# Refining a minibinder against a Burkholderiales NYN domain-containing protein

The starting design is a 66-residue minibinder that lays a short strand and its second helix against an NYN domain-containing protein from Burkholderiales. All structures and binding effects described here are computed, not measured.

Target sequence: MQNPFITAPRLAVLIDAENISPAWSAQLMAQVAERGAATIRRAYADWTSPYLASWKKPLNALAIRPCQQFNYTRRKNATDSALIMDAMELLHARERRVDGFCIVSSDSDYTGLAGRIREQGLLIYGYGKQDTAASFVAACHAFMFLDAATDAVAHMD

Starting design: SDFMVIDFDADNMDTEERRERYKRMLRAAEAELASGSAGRRRSRSLRRRRRTLRKIIRVLRIKLAQ

Folding the sequences together gives this model.
């Protein structure tokens, strides 16, 4: 139980849904809750993609806002840019609403964002697969490896 | 499941305490990798754990180099 005289950190949960399976979403949010209150919950993707249809139910059930980014190039899209811009807006808002960030992705491009968050004295937690760049993992206060989804499914069978 | 959660800087530690913690974590991870049997095959779950341990070792070395 948290100390009742200390308010839990307010956390922005920013999910690069192009890189993360919705099968992990409930476990992910449970682990975030161990760190603080997930007051902002956003998932970034091209939601017109049929490959992301399985996200629809978890987004609603977990109150995660789908942030739409059209994929105007081959497989590369603007989701990492949109995530970073939103994070920077939250980080530098005139009235800051968060005490930290939960960045859910395996993309090493978030190493710079993590550094900027730490420079402002805020918390940065990472969630991603085993192939997440060591530089991003090292920049986080804590990291959770999500690659056990295959084992979790096997145990449920 | 094999979810691994690693807390690097979550506690209120001074710089030297934190570096000593990283060194202990590094030694523990290295010891676990070294204790693996010489068997030819490993389970999928064990292979994933060992891969994750190697990643953690690399991260700890990065942190200790800073």
């Amino acid at each position: 139980m948290q100390n009742p005289f200390i308010t839990a950190p307010r956390l922005a949960v920013l999910i690069d849904a192009e890189n993360i399976s919705p099968a992990w979403s409930a476990q992910l949010m449970a682990q975030v809750a161990e760190r603080g209150a997930a007051t902002i919950r956003r998932a970034y993707a091209d939601w017109t993609s049929p490959y992301l249809a399985s996200w629809k139910k978890p987004l609603n059930a977990l109150a995660i806002r789908p942030c739409q980014q059209f994929n105007y190039t081959r497989r590369k899209n603007a989701t990492d840019s949109a995530l970073i811009m939103d994070a920077m807006e939250l980080l530098h808002a005139r009235e800051r609403r968060v005490d930290g960030f939960c960045i859910v992705s395996s993309d090493s491009d978030y190493t710079g964002l993590a550094g900027r968050i730490r420079e402002q004295g805020l918390l940065i937690y990472g969630y991603g697969k085993q192939d997440t760049a060591a530089s991003f993992v090292a920049a986080c206060h804590a990291f959770m490896f999500l690659d056990a989804a295959t084992d979790a499914v096997a145990h449920m069978d | 499941s094999d979810f691994m959660v690693i807390d690097f800087d979550a506690d209120n530690m001074d710089t030297e305490e934190r570096r000593e913690r990283y060194k202990r974590m590094l030694r523990a991870a290295e010891a676990e990798l070294a204790s693996g049997s010489a068997g030819r095959r490993r389970s999928r779950s064990l292979r994933r754990r060992r891969r994750t341990l190697r990643k953690i070792i690399r991260v700890l070395r990065i942190k200790l180099a800073q």

The binder's Met4, Ile6, Phe8 and Asp9 form backbone hydrogen bonds along the target segment from His141 to Phe145, while its Phe3 and Val5 rest on target Met144. From the second helix, binder Thr52, Lys55 and Ile56 cover target Phe145, and binder Val59 and Ile62 lie against the target helix carrying Ala134 and Ala138.

## Step 1: Phe8 to Tyr and Lys55 to Arg

Mutating binder Phe8 to Tyr and Lys55 to Arg gives a large predicted loss. Beforehand, Phe8 lies against target Val137, His141 and Ala142, and Lys55 hydrogen-bonds to the backbone of target Thr132. The mutant cannot be placed reliably, so neither mutation can be singled out. Both are dropped.

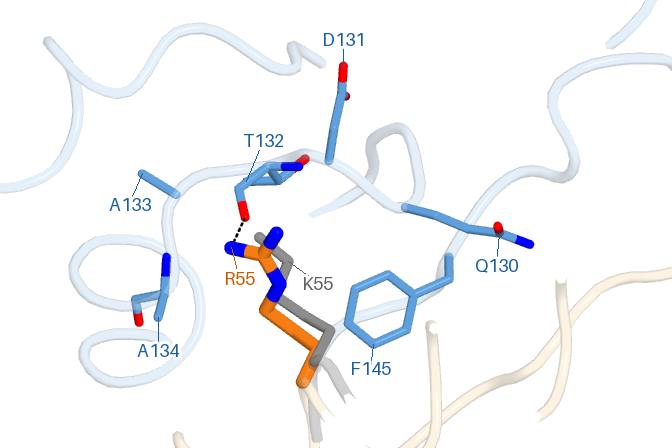
Binder Lys55 to Arg, with the old side chain gray, the new one orange, and target residues including Thr132 and Phe145 blue. In every panel, a dashed line is a polar contact in that particular model; the text follows the consensus of the predictions, so the two can differ.

## Step 2: Lys55 to Arg

On its own, binder Lys55 to Arg is disfavored by the calculation and is discarded. Arginine keeps lysine's partners, adds a hydrogen bond to the backbone of target Gln130 and touches target Asp131, so the contacts do not explain the loss. The steeper fall in step 1 suggests that tyrosine did additional harm there.

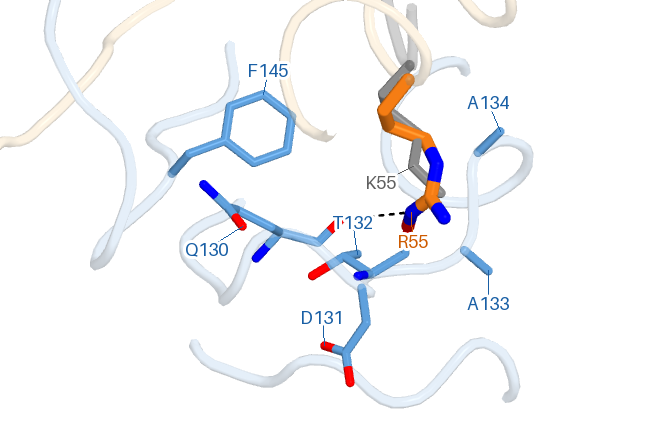
Binder Lys55 to Arg beside target Gln130, Asp131, Thr132 and Phe145.

## Step 3: Ser1 to Gln

Binder Ser1 to Gln comes out ahead in the prediction and is carried forward. Serine has no lasting partner, whereas the longer glutamine hydrogen-bonds to the backbone of target Ala23 and leans on target Trp24. Elsewhere, binder Arg48 gains a hydrogen bond to the backbone of target Asp147, and binder Arg49 a salt bridge to target Asp151. The benefit may therefore be partly indirect.

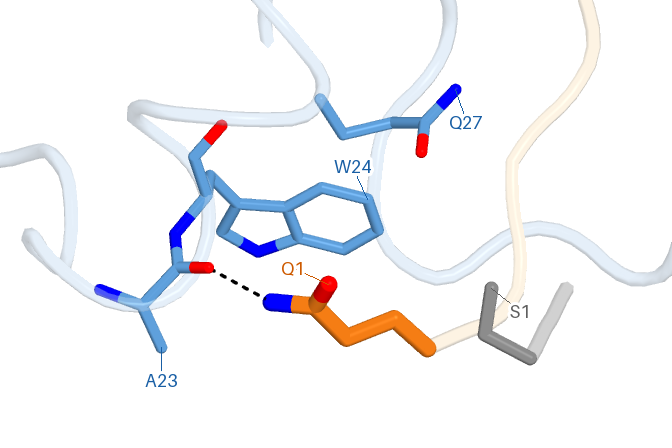
Binder Ser1 to Gln near target Ala23, Trp24 and Gln27, with the old binder overlaid on the new pose.

## Step 4: Phe8 to Leu

Changing binder Phe8 to Leu brings a predicted gain and is kept. This loop residue retains its backbone hydrogen bond with target His141, but its side chain now rests on target Ala138. Binder Ile6 also settles against target Phe143. Removing the bulky ring may let the neighboring strand fit more closely.

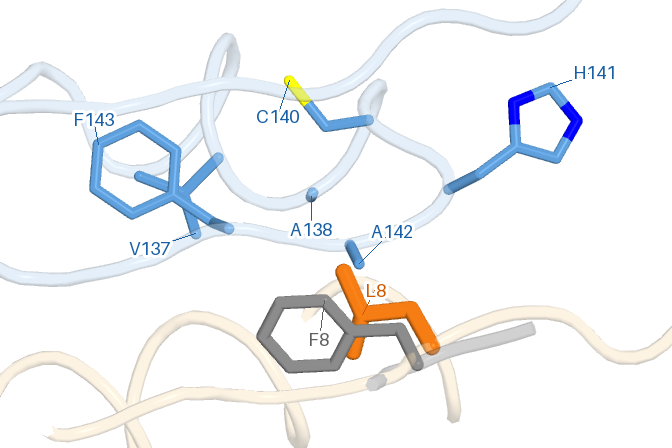
Binder Phe8 to Leu among target Val137, Ala138, His141 and Phe143.

## Step 5: Asp9 to Asn

The calculation favors binder Asp9 to Asn, which joins the best design so far. The neutral amide gives up a salt bridge with target Arg118 while preserving the backbone hydrogen bond and packing with target His141. Binder Asp11 gains a hydrogen bond to that histidine. Possibly this acidic loop arranges itself better with one charge fewer.

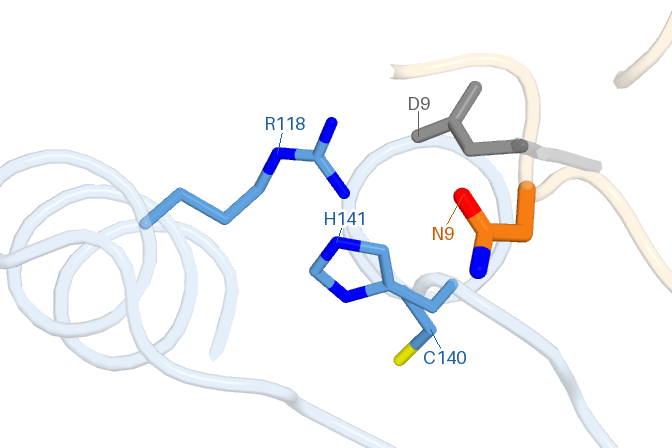
Binder Asp9 to Asn with target Arg118, Cys140 and His141.

## Step 6: Asp2 to Gly

Binder Asp2 to Gly leaves the prediction essentially unchanged, and aspartate stays. Either residue only grazes the target loop from Ala148 to Thr150, suggesting that this side chain contributes little. New contacts of binder Phe3 with target Phe145 and binder Met25 with target Met156 bring no net benefit.

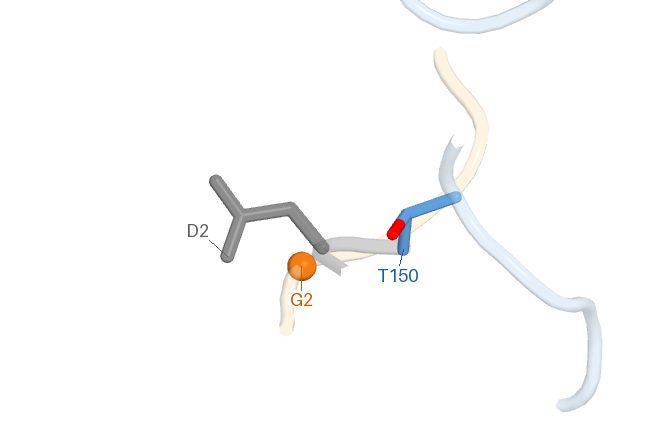
Binder Asp2 to Gly next to target Thr150.

## Step 7: Val59 to Ala

With binder Val59 to Ala, the design falls far behind in the prediction, so valine is retained. Valine reaches from the second helix to target Ala134, Val137 and Ala138; with alanine, no dependable bound arrangement emerges. A lone methyl group is probably too small to fill this nonpolar patch.

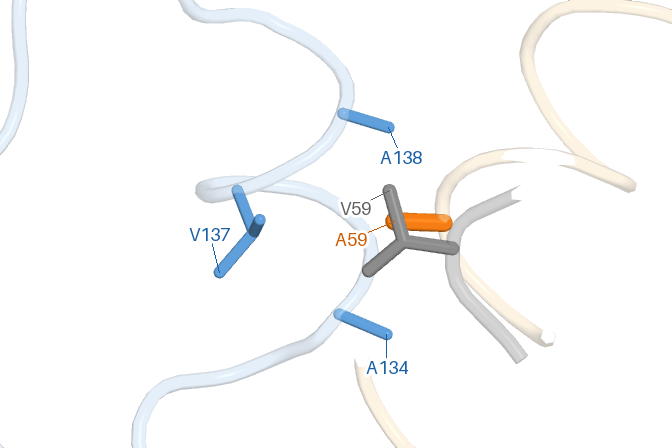
Binder Val59 to Ala facing target Ala134, Val137 and Ala138.

## Step 8: Arg49 to Ser and Lys55 to Ile

Together, binder Arg49 to Ser and Lys55 to Ile are strongly disfavored by the calculation, and neither is kept. Arg49 by now has no stable partner, and serine merely brushes target Ala149. Isoleucine touches target Gln130 and Phe145 but loses lysine's contact with target Ala134 and its hydrogen bond to the Thr132 backbone. That is a plausible cause, although the mutations are not separated.

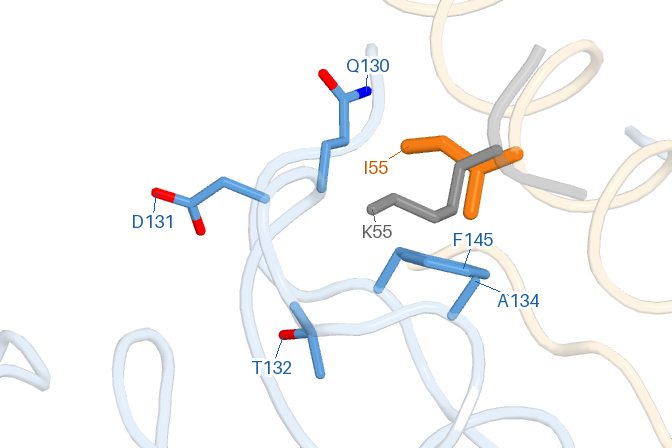
Binder Lys55 to Ile near target Gln130, Thr132, Ala134 and Phe145.

## Step 9: Lys63 to Leu

Binder Lys63 to Leu produces a large predicted loss and is rejected. Both side chains touch target Ala138, but only lysine can donate a hydrogen bond to its backbone, which may secure this end of the binder helix. Elsewhere, binder Leu8 gains contact with target Val137, while binder Met4 parts from target Ala148.

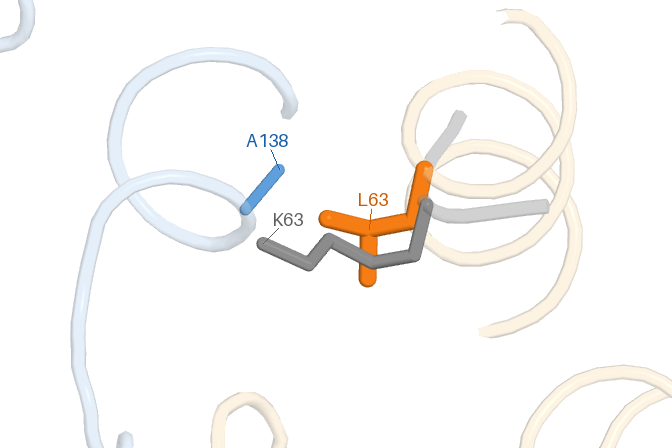
Binder Lys63 to Leu beside target Ala138.

## Step 10: Asn9 to Ser

Binder Asn9 to Ser comes out level in the prediction, so asparagine remains. The backbone hydrogen bond to target His141 survives, though packing on that residue disappears. Binder Asp11 also loses its bond to the histidine, and binder Ile62 its contact with target Ala138. This tolerance suggests that step 5 owed more to removing aspartate than to the Asp11 bond.

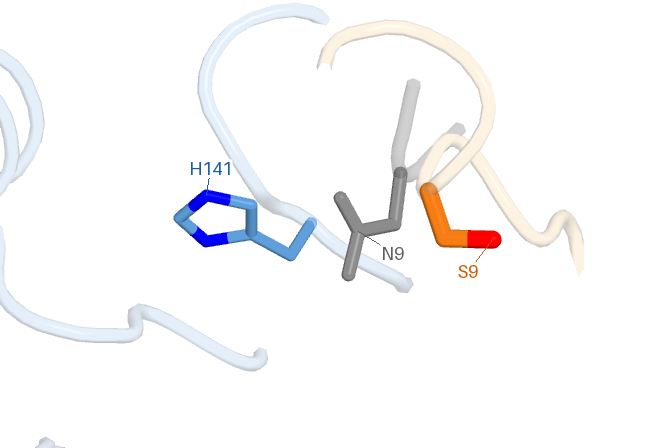
Binder Asn9 to Ser beside target His141.

## Step 11: Ser45 to Ala and Arg58 to Glu

Pairing binder Ser45 to Ala with Arg58 to Glu yields a predicted gain, and both are carried forward. The contacts offer no explanation: position 45 has no persistent partner, and position 58 touches target Ala134 either way. Alanine may stabilize the helix, and glutamate may ease repulsion among its many positive charges, but neither can be credited alone.

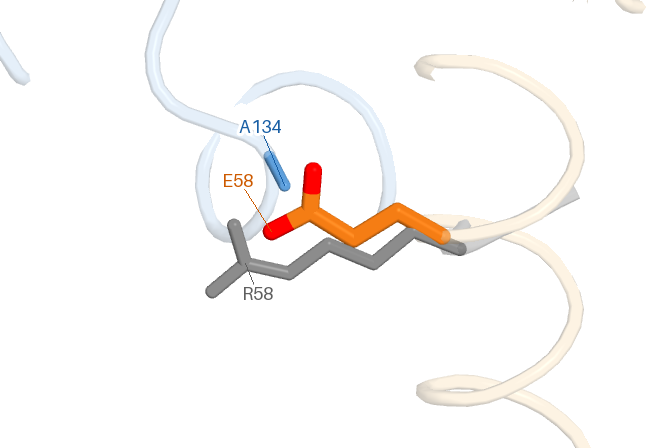
Binder Arg58 to Glu against target Ala134.

## Step 12: Lys63 to Ile

Binder Lys63 to Ile comes out behind in the prediction and is set aside. Like leucine, isoleucine touches target Ala138 without hydrogen-bonding to it, and binder Ile62 loses contact with the same alanine. Losses with both nonpolar replacements point to the value of lysine's amino group.

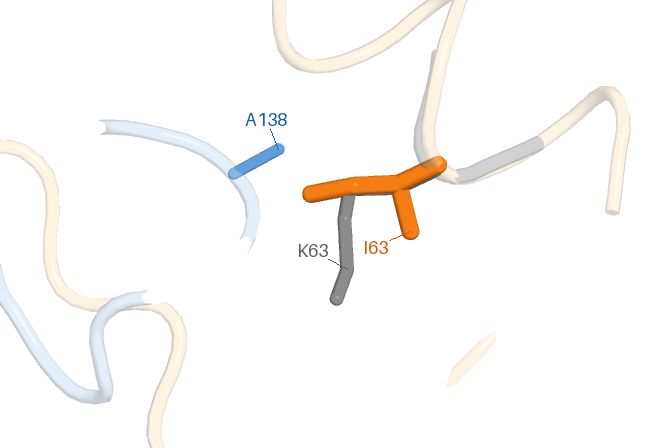
Binder Lys63 to Ile beside target Ala138.

## Step 13: Leu8 to Ile

Binder Leu8 to Ile is heavily disfavored by the calculation, and leucine stays. Both residues touch target Ala138 and bond through the backbone to target His141, so the contacts leave the result unexplained. Isoleucine branches closer to the backbone, which may strain this loop.

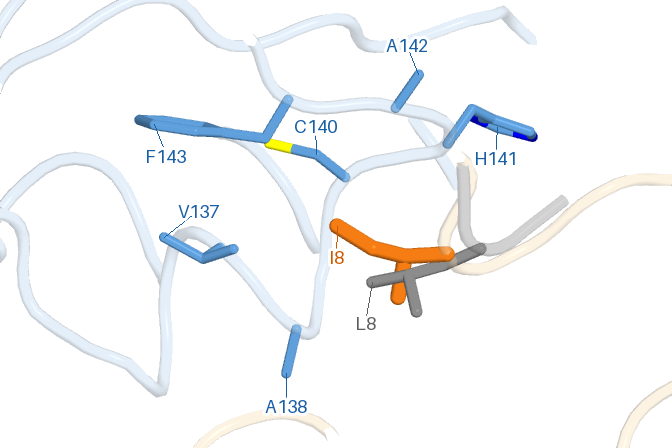
Binder Leu8 to Ile among target Val137, Ala138, His141 and Phe143.

## Step 14: Arg48 to Ile

Mutating binder Arg48 to Ile makes no appreciable predicted difference and is not adopted. Arginine forms a salt bridge with target Asp147 and a hydrogen bond to its backbone; isoleucine instead nestles against target Asp147 and Ala148. Packing seems able to replace the polar interactions here.

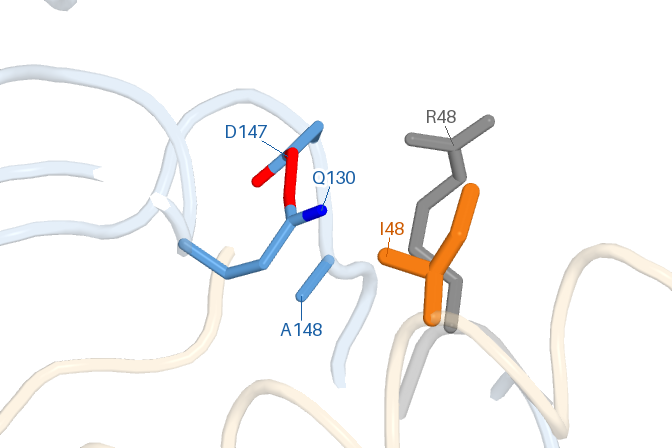
Binder Arg48 to Ile near target Gln130, Asp147 and Ala148.

## Step 15: Asp7 to Glu

Binder Asp7 to Glu results in a predicted loss, so aspartate is kept. In the best design so far, this strand residue only skims target Arg35, His141 and Ala142. The longer glutamate forms a salt bridge with target Arg35, so the contacts do not account for the loss. Ordering a more flexible side chain may cost more than the bridge returns.

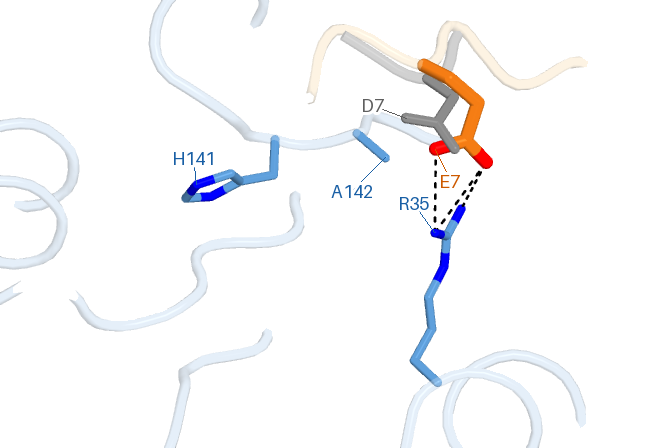
Binder Asp7 to Glu with target Arg35, His141 and Ala142.

## Step 16: Asn9 to Ser and Arg21 to Lys

Combining binder Asn9 to Ser with Arg21 to Lys is neutral in the prediction, and neither is retained. Serine again keeps the backbone bond to target His141, while the packing there and the bond from binder Asp11 vanish. Position 21, in the binder's first helix, has no sustained target contact with either side chain.

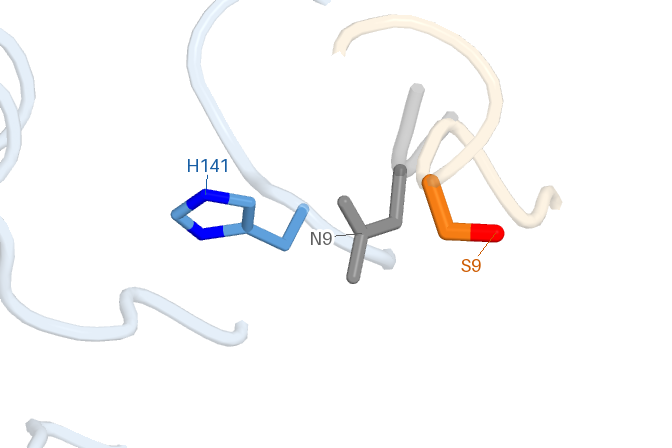
Binder Asn9 to Ser next to target His141.

## Step 17: Asn9 to Ser

Tried alone again, binder Asn9 to Ser roughly ties with the best design so far in the calculation, and asparagine stays. As in step 10, the backbone bond to target His141 persists while binder Asp11 and Ile62 lose contacts, apparently at little cost.

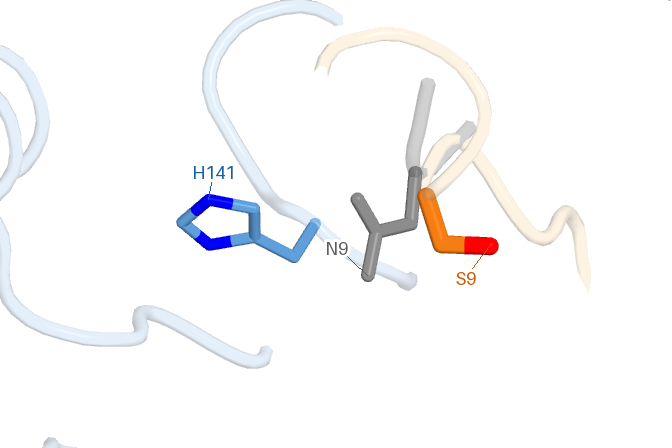
Binder Asn9 to Ser with target His141.

## The final design

The best design overall comes from step 11 and carries Ser1 to Gln, Phe8 to Leu, Asp9 to Asn, Ser45 to Ala and Arg58 to Glu. It comes out far ahead of the start in the prediction, with a confidently modelled interface.

Final design: QDFMVIDLNADNMDTEERRERYKRMLRAAEAELASGSAGRRRSRALRRRRRTLRKIIEVLRIKLAQ

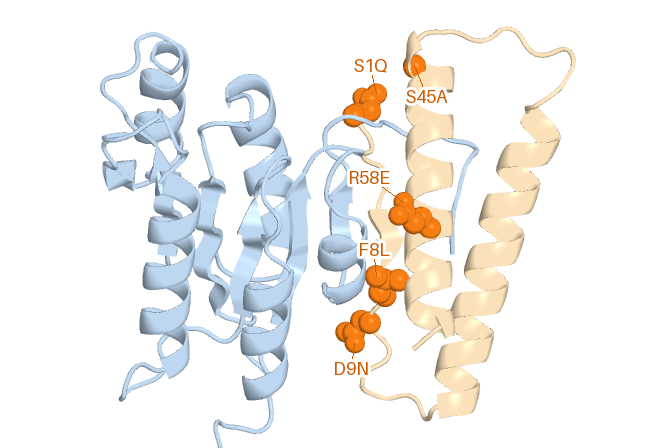
The final complex, with the target pale blue, the binder pale orange and side chains that differ from the start as orange spheres.

## What this target wants from a binder

The predictions favor a binder that pairs its backbone with target His141 to Phe145 and covers the adjoining nonpolar surface with a helix. Binder Phe3, Met4, Val5, Ile6 and Ile56 supply hydrophobic packing, although none is varied here.

On the binder helix, the calculation prefers valine to the smaller alanine at position 59, facing target Ala134, Val137 and Ala138. It prefers lysine at positions 55 and 63, reaching the backbones of target Thr132 and Ala138 respectively. In the binder loops, it favors glutamine at position 1, leucine at 8 and a small, neutral polar residue at 9. Ala45 and Glu58 are favored as a pair, while positions 2, 21 and 48 tolerate the replacements tried.

The predictions argue against an aromatic ring or isoleucine at binder position 8, arginine at 55, nonpolar side chains at 63 and glutamate at 7. An added salt bridge or hydrogen bond does not by itself ensure better predicted binding.